# A minibinder at the surface of L-rhamnose mutarotase

Our target was L-rhamnose mutarotase from Pseudomonadota, an enzyme that interconverts the alpha and beta forms of the sugar L-rhamnose.

Here is its sequence: MTHRHCFALDLIDQSQAVEAYEAWHRPGKTPAEVITFFRNQGVEDLQIFRAGNRLFMILDLCDEVSAEDFANAGNGAGVMKAWEDKMSAYQQPIVFGSVASQTPSQSWVVMSELFNFKGHL

The starting binder had 70 residues in three helices: MSEAEELLERTRALLKRLRTVSAEDFESEKRAVEINLKRYRRESGASGAELFESLKREFEEIAREAAARQ

Modelled complex:
């Protein structure tokens, strides 16, 4: 059984940043040690979608791992620090509405589930 | 190869790594072992119970030895 988690993030809104980010995520381009880290830490699947400069990530974790557990494991791993440092060159925090001084704790913003079809039996 | 067999091979590889991993990466690698042991226990059922206990004992020994090195 898996648990699905959803996140949002922005890219720097320039074609060069968007193109570089996409290139790093093509099959075979993401470092193998990052893929292995995900697998070993209980990731069942991880997809990233883009619309303009907005990213949407779907993370499916095995039942044994919470999103917090996975985030904590990444914070303590040199492989993930190196990867996230590299990706941060293309990313920017999401700015919501008129809020001028929001302090994001991390780059990816957790999304709340608003609607679930299977929940309406 | 079954999912239980894949988890067994992964857990064995992770245990081997845990013996030699740097102090910086130890907690992350230890957590990977814990996750995959739990998954192996779930996927292997009764037929894997003896092997699970053996892997768990090995893991506990490695963790104990690492604490002594601290």

The site on the target included a helical stretch from Arg39 to Gln41, the acidic residues Glu44, Glu64 and Asp69, and a run of small residues from Gly76 to Gly78. The binder met it mostly with its second helix. Every structure and binding effect I describe was computed rather than measured.

## The second helix and its neighbors

Our first candidate changed the binder's arginine 10 to methionine, aspartate 25 to asparagine and arginine 42 to lysine. It was predicted to bind far more loosely than the start. Arg10 had rested against the target's like-charged Arg39, Asp25 had hydrogen-bonded to the backbone of target Gly78, and Arg42 had formed a salt bridge with target Glu64. The mutant could not be placed reliably, and no one mutation could take the blame.

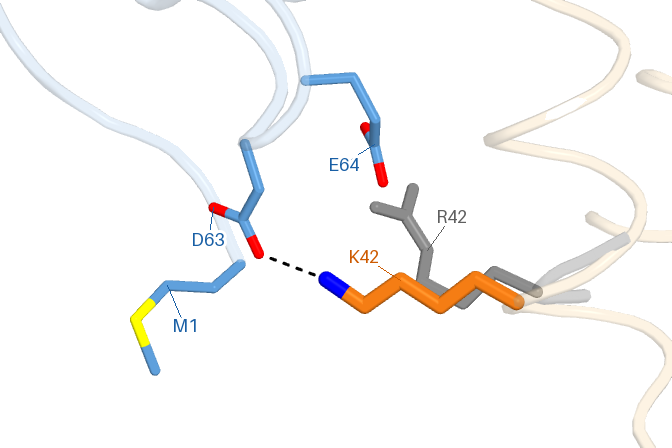
Arginine 42 to lysine near target Met1, Asp63 and Glu64, with the old side chain gray, the new one orange and the target's residues blue. Only one of the repeated predictions is pictured each time, with dashes for its possible hydrogen bonds; the discussion ignores those that don't recur across predictions.

With aspartate 25 to glutamate, predicted affinity was severely compromised. No dependable complex emerged. Since the charge was unchanged, I would infer that the extra methylene was a poor fit where aspartate had reached the backbone of target Gly78.

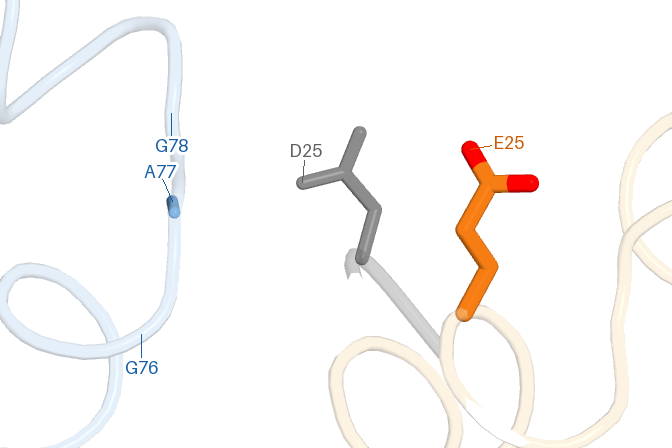
Aspartate 25 to glutamate, beside target Gly76, Ala77 and Gly78.

The candidate changing arginine 31 to lysine was modelled to bind about as well as the start, and was not kept. Arginine's salt bridge with target Asp69 disappeared, and lysine only grazed target Gln41. Apparently that bridge brought little net benefit, as often happens when charges are exposed to water.

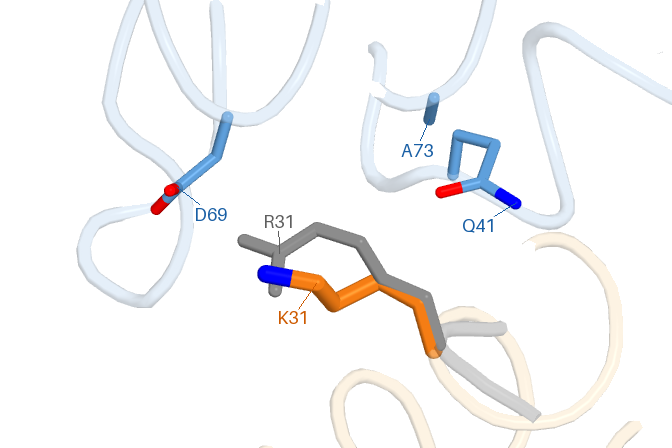
Arginine 31 to lysine, with target Gln41, Asp69 and Ala73.

Next came leucine 14 to methionine, glutamate 24 to aspartate and arginine 39 to methionine, whose joint effect on computed binding was highly detrimental. Leu14 had leaned on target Asn40, and Glu24 had brushed target Gly76. The binder's Arg39 had paired with target Glu44 while lying against Cys62 and Glu64. Losing that charge was a plausible cause, but it was never tested alone, and the new contacts were uncertain.

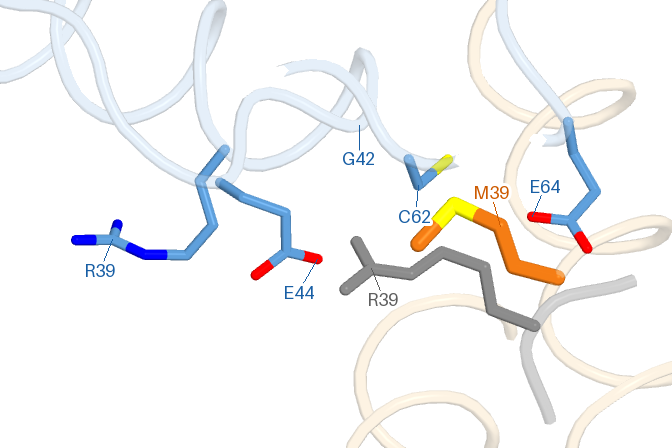
The binder's arginine 39 to methionine, among target Arg39, Gly42, Glu44, Cys62 and Glu64.

For asparagine 36 to glycine, predicted binding deteriorated sharply relative to the start. Asparagine had hydrogen-bonded to the backbone of target Asn40, and without it the binder found no convincing position. Glycine has no side chain to make that bond and also tends to destabilize helices, so either effect could have mattered.

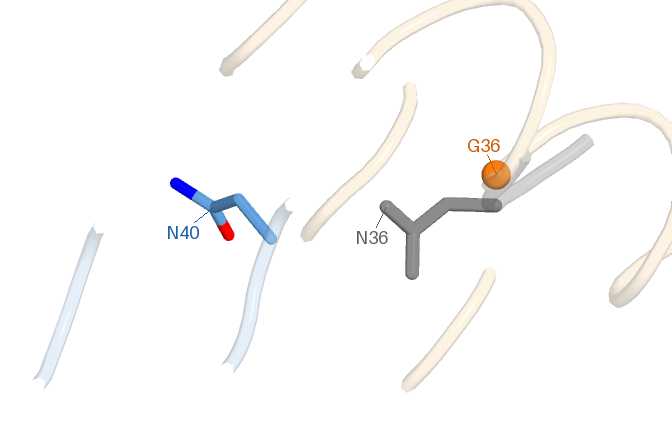
Asparagine 36 to glycine, next to target Asn40.

## Around the target's Gln41 and Glu64

Serine 28 to tyrosine gave a candidate expected to bind more loosely than the start. Serine had hydrogen-bonded to target Gln41 through both backbone and side chain. Tyrosine kept the backbone bond and settled against target Phe37 and Ala77. Those new contacts did not pay off, which suggested that the spot suited something smaller.

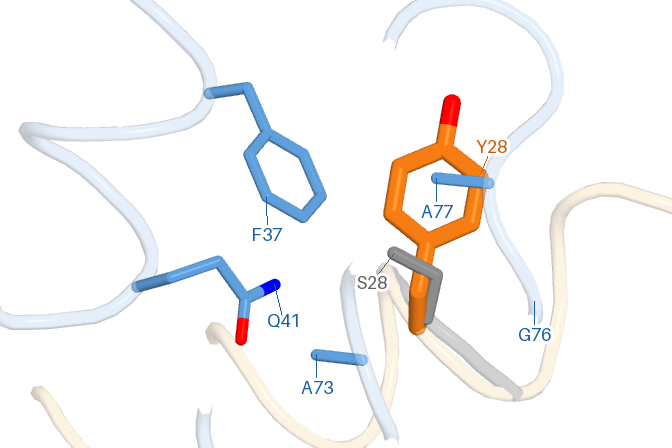
Serine 28 to tyrosine, with target Phe37, Gln41 and Ala77.

After arginine 42 to leucine, computed affinity was badly impaired. Leucine could not replace the salt bridge to target Glu64, and no trustworthy arrangement of the complex appeared. This acidic part of the site seemed to need a positively charged partner.

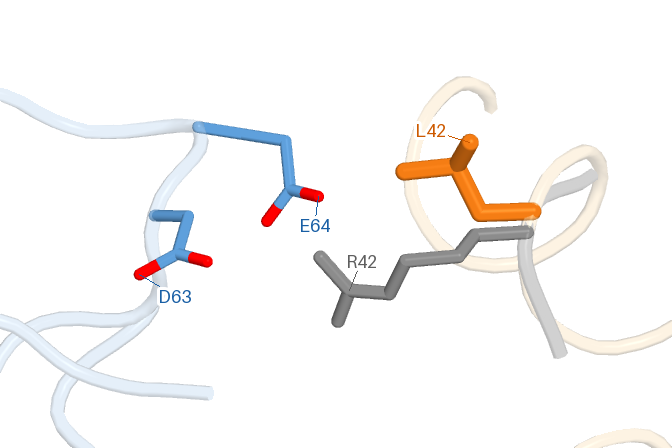
Arginine 42 to leucine, near target Asp63 and Glu64.

With arginine 31 to glutamine, the interface was predicted to bind better, and this became the best design so far. Glutamine gave up the salt bridge to target Asp69 but nestled against that residue, hydrogen-bonding to its backbone and to target Gln41. The binder's Ser28 also gained a bond to the backbone of target Ala73. An amide can both donate and accept hydrogen bonds, which may explain why it achieved what lysine had not.

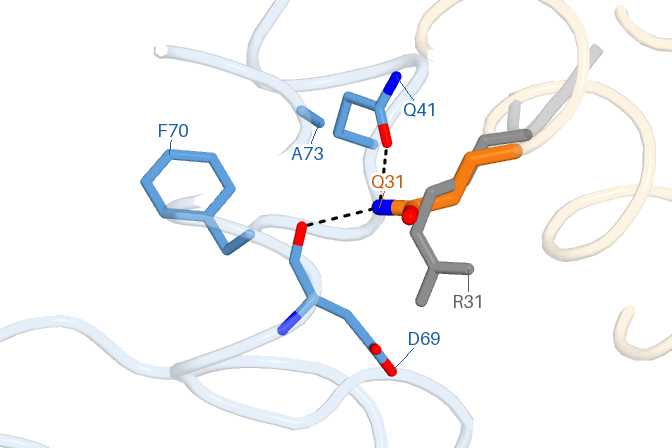
Arginine 31 to glutamine, among target Gln41, Asp69, Phe70 and Ala73.

Serine 28 to tyrosine then returned on the Gln31 background, and its effect on modelled binding was again detrimental. The ring contacted target Phe37, Ala73, Gly76 and Ala77, and the backbone bond to Gln41 survived. Serine's other hydrogen bonds were gone, however, as was the bond from binder Asp25 to target Gly78. The bulk probably disturbed the neighboring fit.

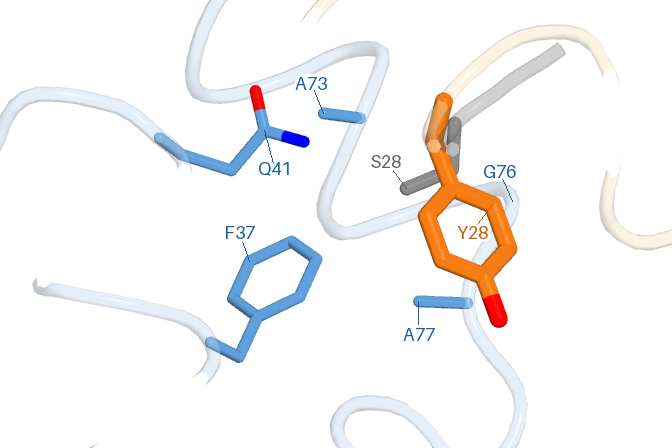
Serine 28 to tyrosine, with target Phe37, Gln41, Ala73, Gly76 and Ala77.

## Outlying positions and the target's Asn40

For threonine 20 to valine, predicted binding stayed essentially level with the best design so far, and threonine remained. Neither side chain at this first-helix position made lasting contact with the target, consistent with a hydroxyl-to-methyl swap mattering little.

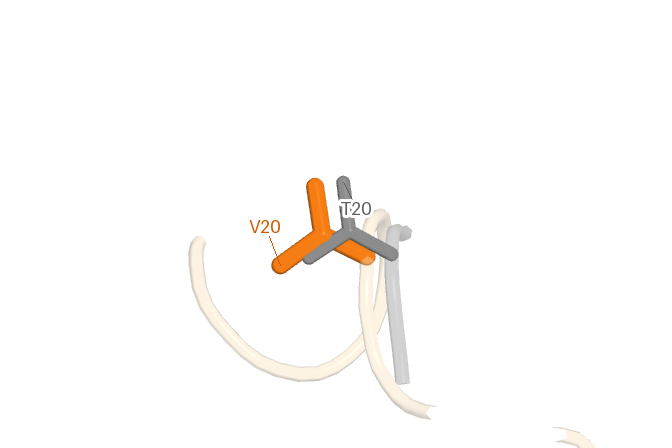
Threonine 20 to valine, with no target residue close enough to draw.

Glutamine 70 to leucine was predicted to tighten binding, and it was carried forward. Neither version of this terminal residue held on to the target. Elsewhere, binder Ser28 actually lost its side-chain bond to target Gln41 and its bond to the Ala73 backbone. The contacts did not explain the gain, though they suggested that those serine bonds were dispensable.

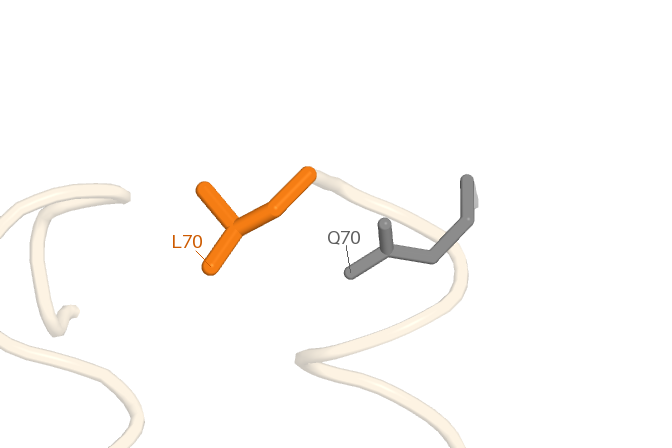
Glutamine 70 to leucine, with the old binder laid onto the new pose and no target residue within drawing range.

With leucine 14 to histidine, expected affinity was heavily compromised. Leucine had sat against target Asn40, whereas the histidine candidate had no well-defined placement. A flat, polar ring may have been a poor substitute for leucine's branched hydrocarbon shape.

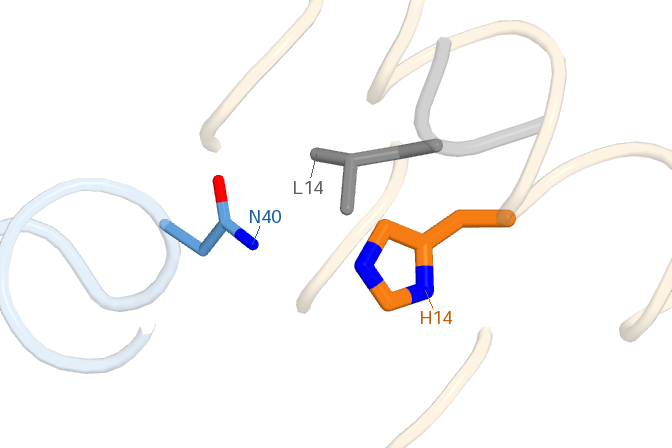
Leucine 14 to histidine, beside target Asn40.

The candidate with glutamate 61 to arginine bound much like the best design so far in the prediction, and was set aside. This third-helix position had no persistent target contact before or after, which presumably allowed even a charge reversal.

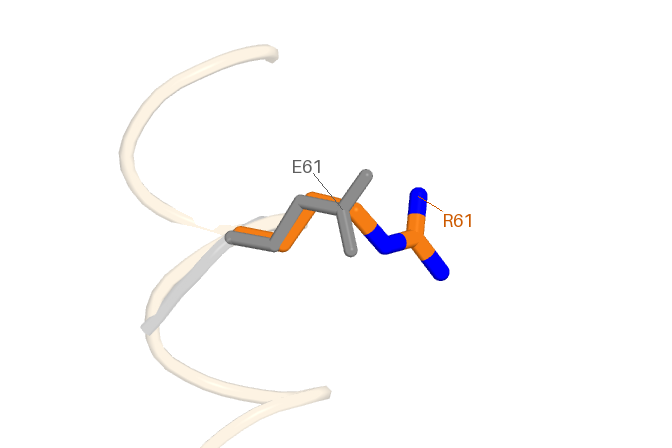
Glutamate 61 to arginine, with no target residue near enough to show.

Alanine 32 to glycine, glutamate 34 to methionine and glutamate 61 to arginine arrived together. Their effect on computed binding was roughly neutral, and none was kept. Ala32 had fitted against target Asn40, while glycine only skimmed Asn40 and Gln41. The other two positions never steadily engaged the target. In this combination, at least, alanine's methyl group appeared unnecessary.

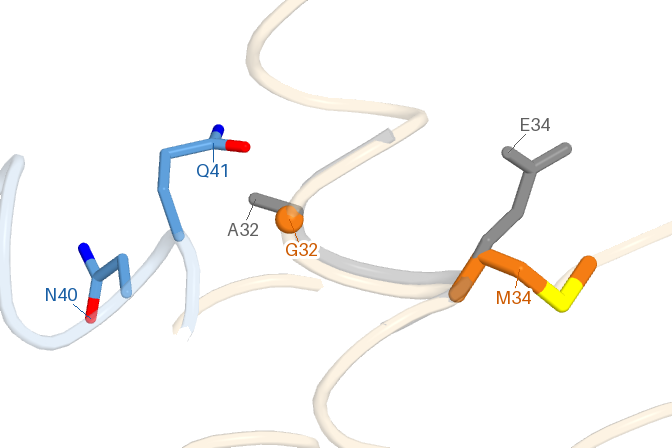
Alanine 32 to glycine and glutamate 34 to methionine, with target Asn40 and Gln41.

For threonine 11 to isoleucine, arginine 41 to lysine and serine 47 to alanine, predicted binding improved, and all three entered the best design so far. They lay in the binder's first, second and third helices respectively, without stable target contacts before or after. Isoleucine and alanine might have steadied the binder's own fold, but the contacts offered no explanation, and no mutation could be credited individually.

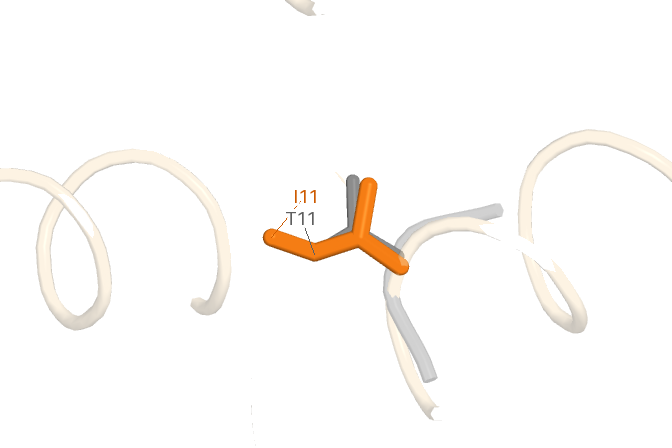
Threonine 11 to isoleucine, with no target residue close enough to appear.

## Across the binding face

Lysine 38 to tyrosine was expected to bind far more loosely than the best design so far. Lysine had lain along target Glu64. With tyrosine, the binder adopted a different pose, in which the ring made only glancing contact with target Gln14. A flexible, positive side chain probably suited the acidic patch better than a rigid aromatic one.

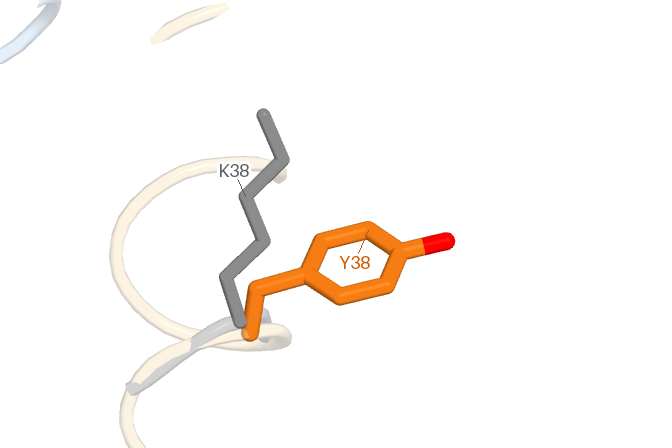
Lysine 38 to tyrosine, with the old binder laid onto the new pose and no target residue near enough to draw.

With aspartate 25 to leucine, modelled affinity suffered greatly. Leucine rested on target Ala77 but could not hydrogen-bond to the Gly78 backbone. A salt bridge that binder Glu24 had by then formed with target Lys81 also vanished. Taken with the earlier glutamate result, this suggested that position 25 needed both short reach and a hydrogen-bond acceptor.

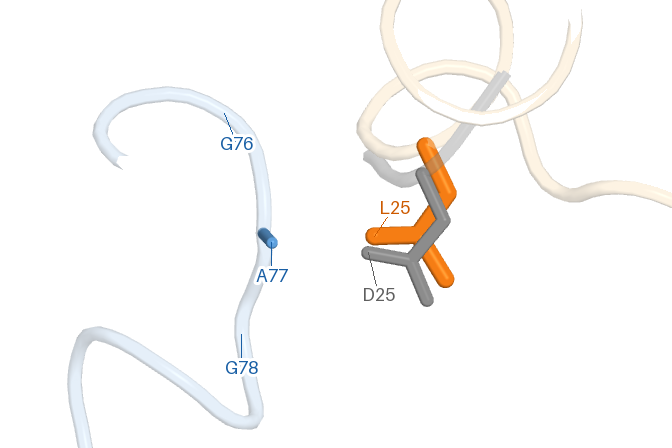
Aspartate 25 to leucine, beside target Gly76, Ala77 and Gly78.

For leucine 14 to valine, the interface was predicted to bind far worse. Both side chains lay against target Asn40, so the contacts did not account for the drop. Valine is shorter and less comfortable in a helix. Recalling histidine, I would infer that leucine's particular shape mattered, beyond its being hydrophobic.

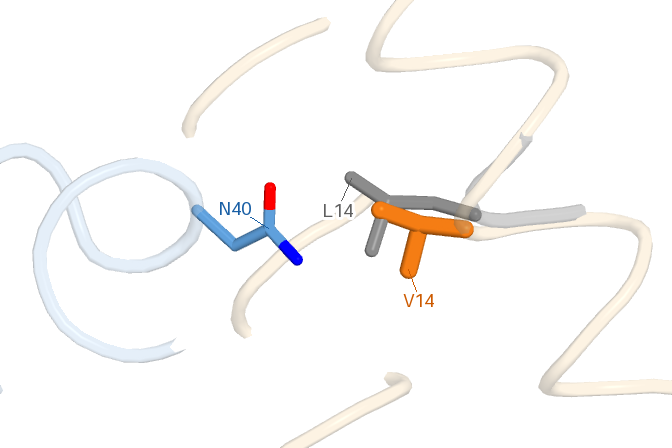
Leucine 14 to valine, next to target Asn40.

Another candidate combined glutamine 31 to asparagine, asparagine 36 to glutamine and arginine 39 to tyrosine. The effect on predicted binding was strongly detrimental. The old residues had hydrogen-bonded to target Gln41 and the backbones of Asp69 and Asn40, and had formed the salt bridge with Glu44. Now the binder sat differently: Asn31 bonded to target Gln16, Gln36 bonded to the backbone of target Ala89, and Tyr39 leaned on target Ile12 and Gln92. Altered amide reach and lost charge could each have contributed.

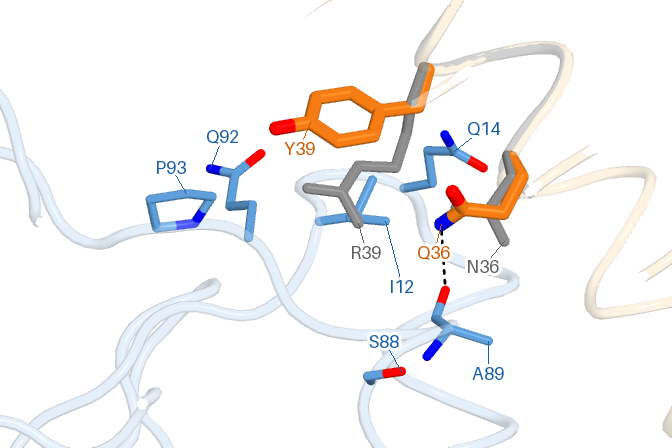
Arginine 39 to tyrosine and asparagine 36 to glutamine, with the old binder laid onto the new pose near target Ile12, Ala89 and Gln92.

## The interface as a whole

The best design overall carried threonine 11 to isoleucine, arginine 31 to glutamine, arginine 41 to lysine, serine 47 to alanine and glutamine 70 to leucine. It was predicted to bind far better than the start, with a confidently modelled interface.

Here is its sequence: MSEAEELLERIRALLKRLRTVSAEDFESEKQAVEINLKRYKRESGAAGAELFESLKREFEEIAREAAARL

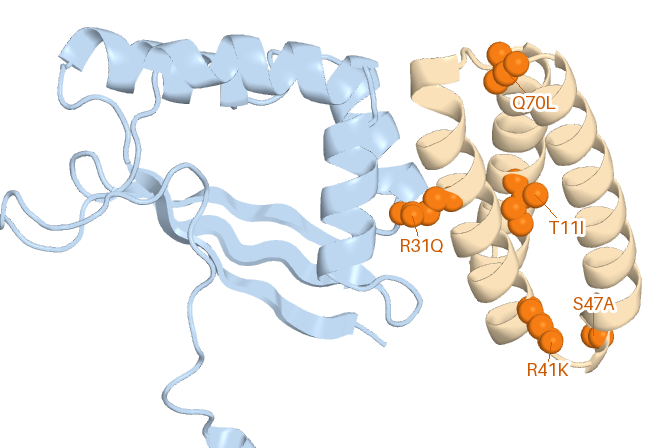
The whole final complex, with the target pale blue, the binder pale orange and the side chains that differ from the start as orange spheres.

So what did this target want from a binder? The predictions favored polar side chains of particular lengths along the second helix: Asp25 for the target's Gly78 backbone, Gln31 for its Gln41 and Asp69, and Asn36 for its Asn40 backbone. They favored long, positive side chains at binder positions 38, 39 and 42, facing target Glu44 and Glu64, although position 39 was never changed alone. They also preferred leucine at 14 and the small serine at 28. Binder Ile35, against target Gln41 and Val65, and binder Glu24, paired with target Lys81, contributed contacts whose worth was not tested separately.

The things to avoid, by these predictions, were tyrosine at 28 or 38, glycine at 36, a longer or hydrophobic residue at 25, loss of the charge at 42, and a different shape at 14. Positions away from the target were more forgiving, and some changes there improved predicted binding for reasons the contacts did not reveal.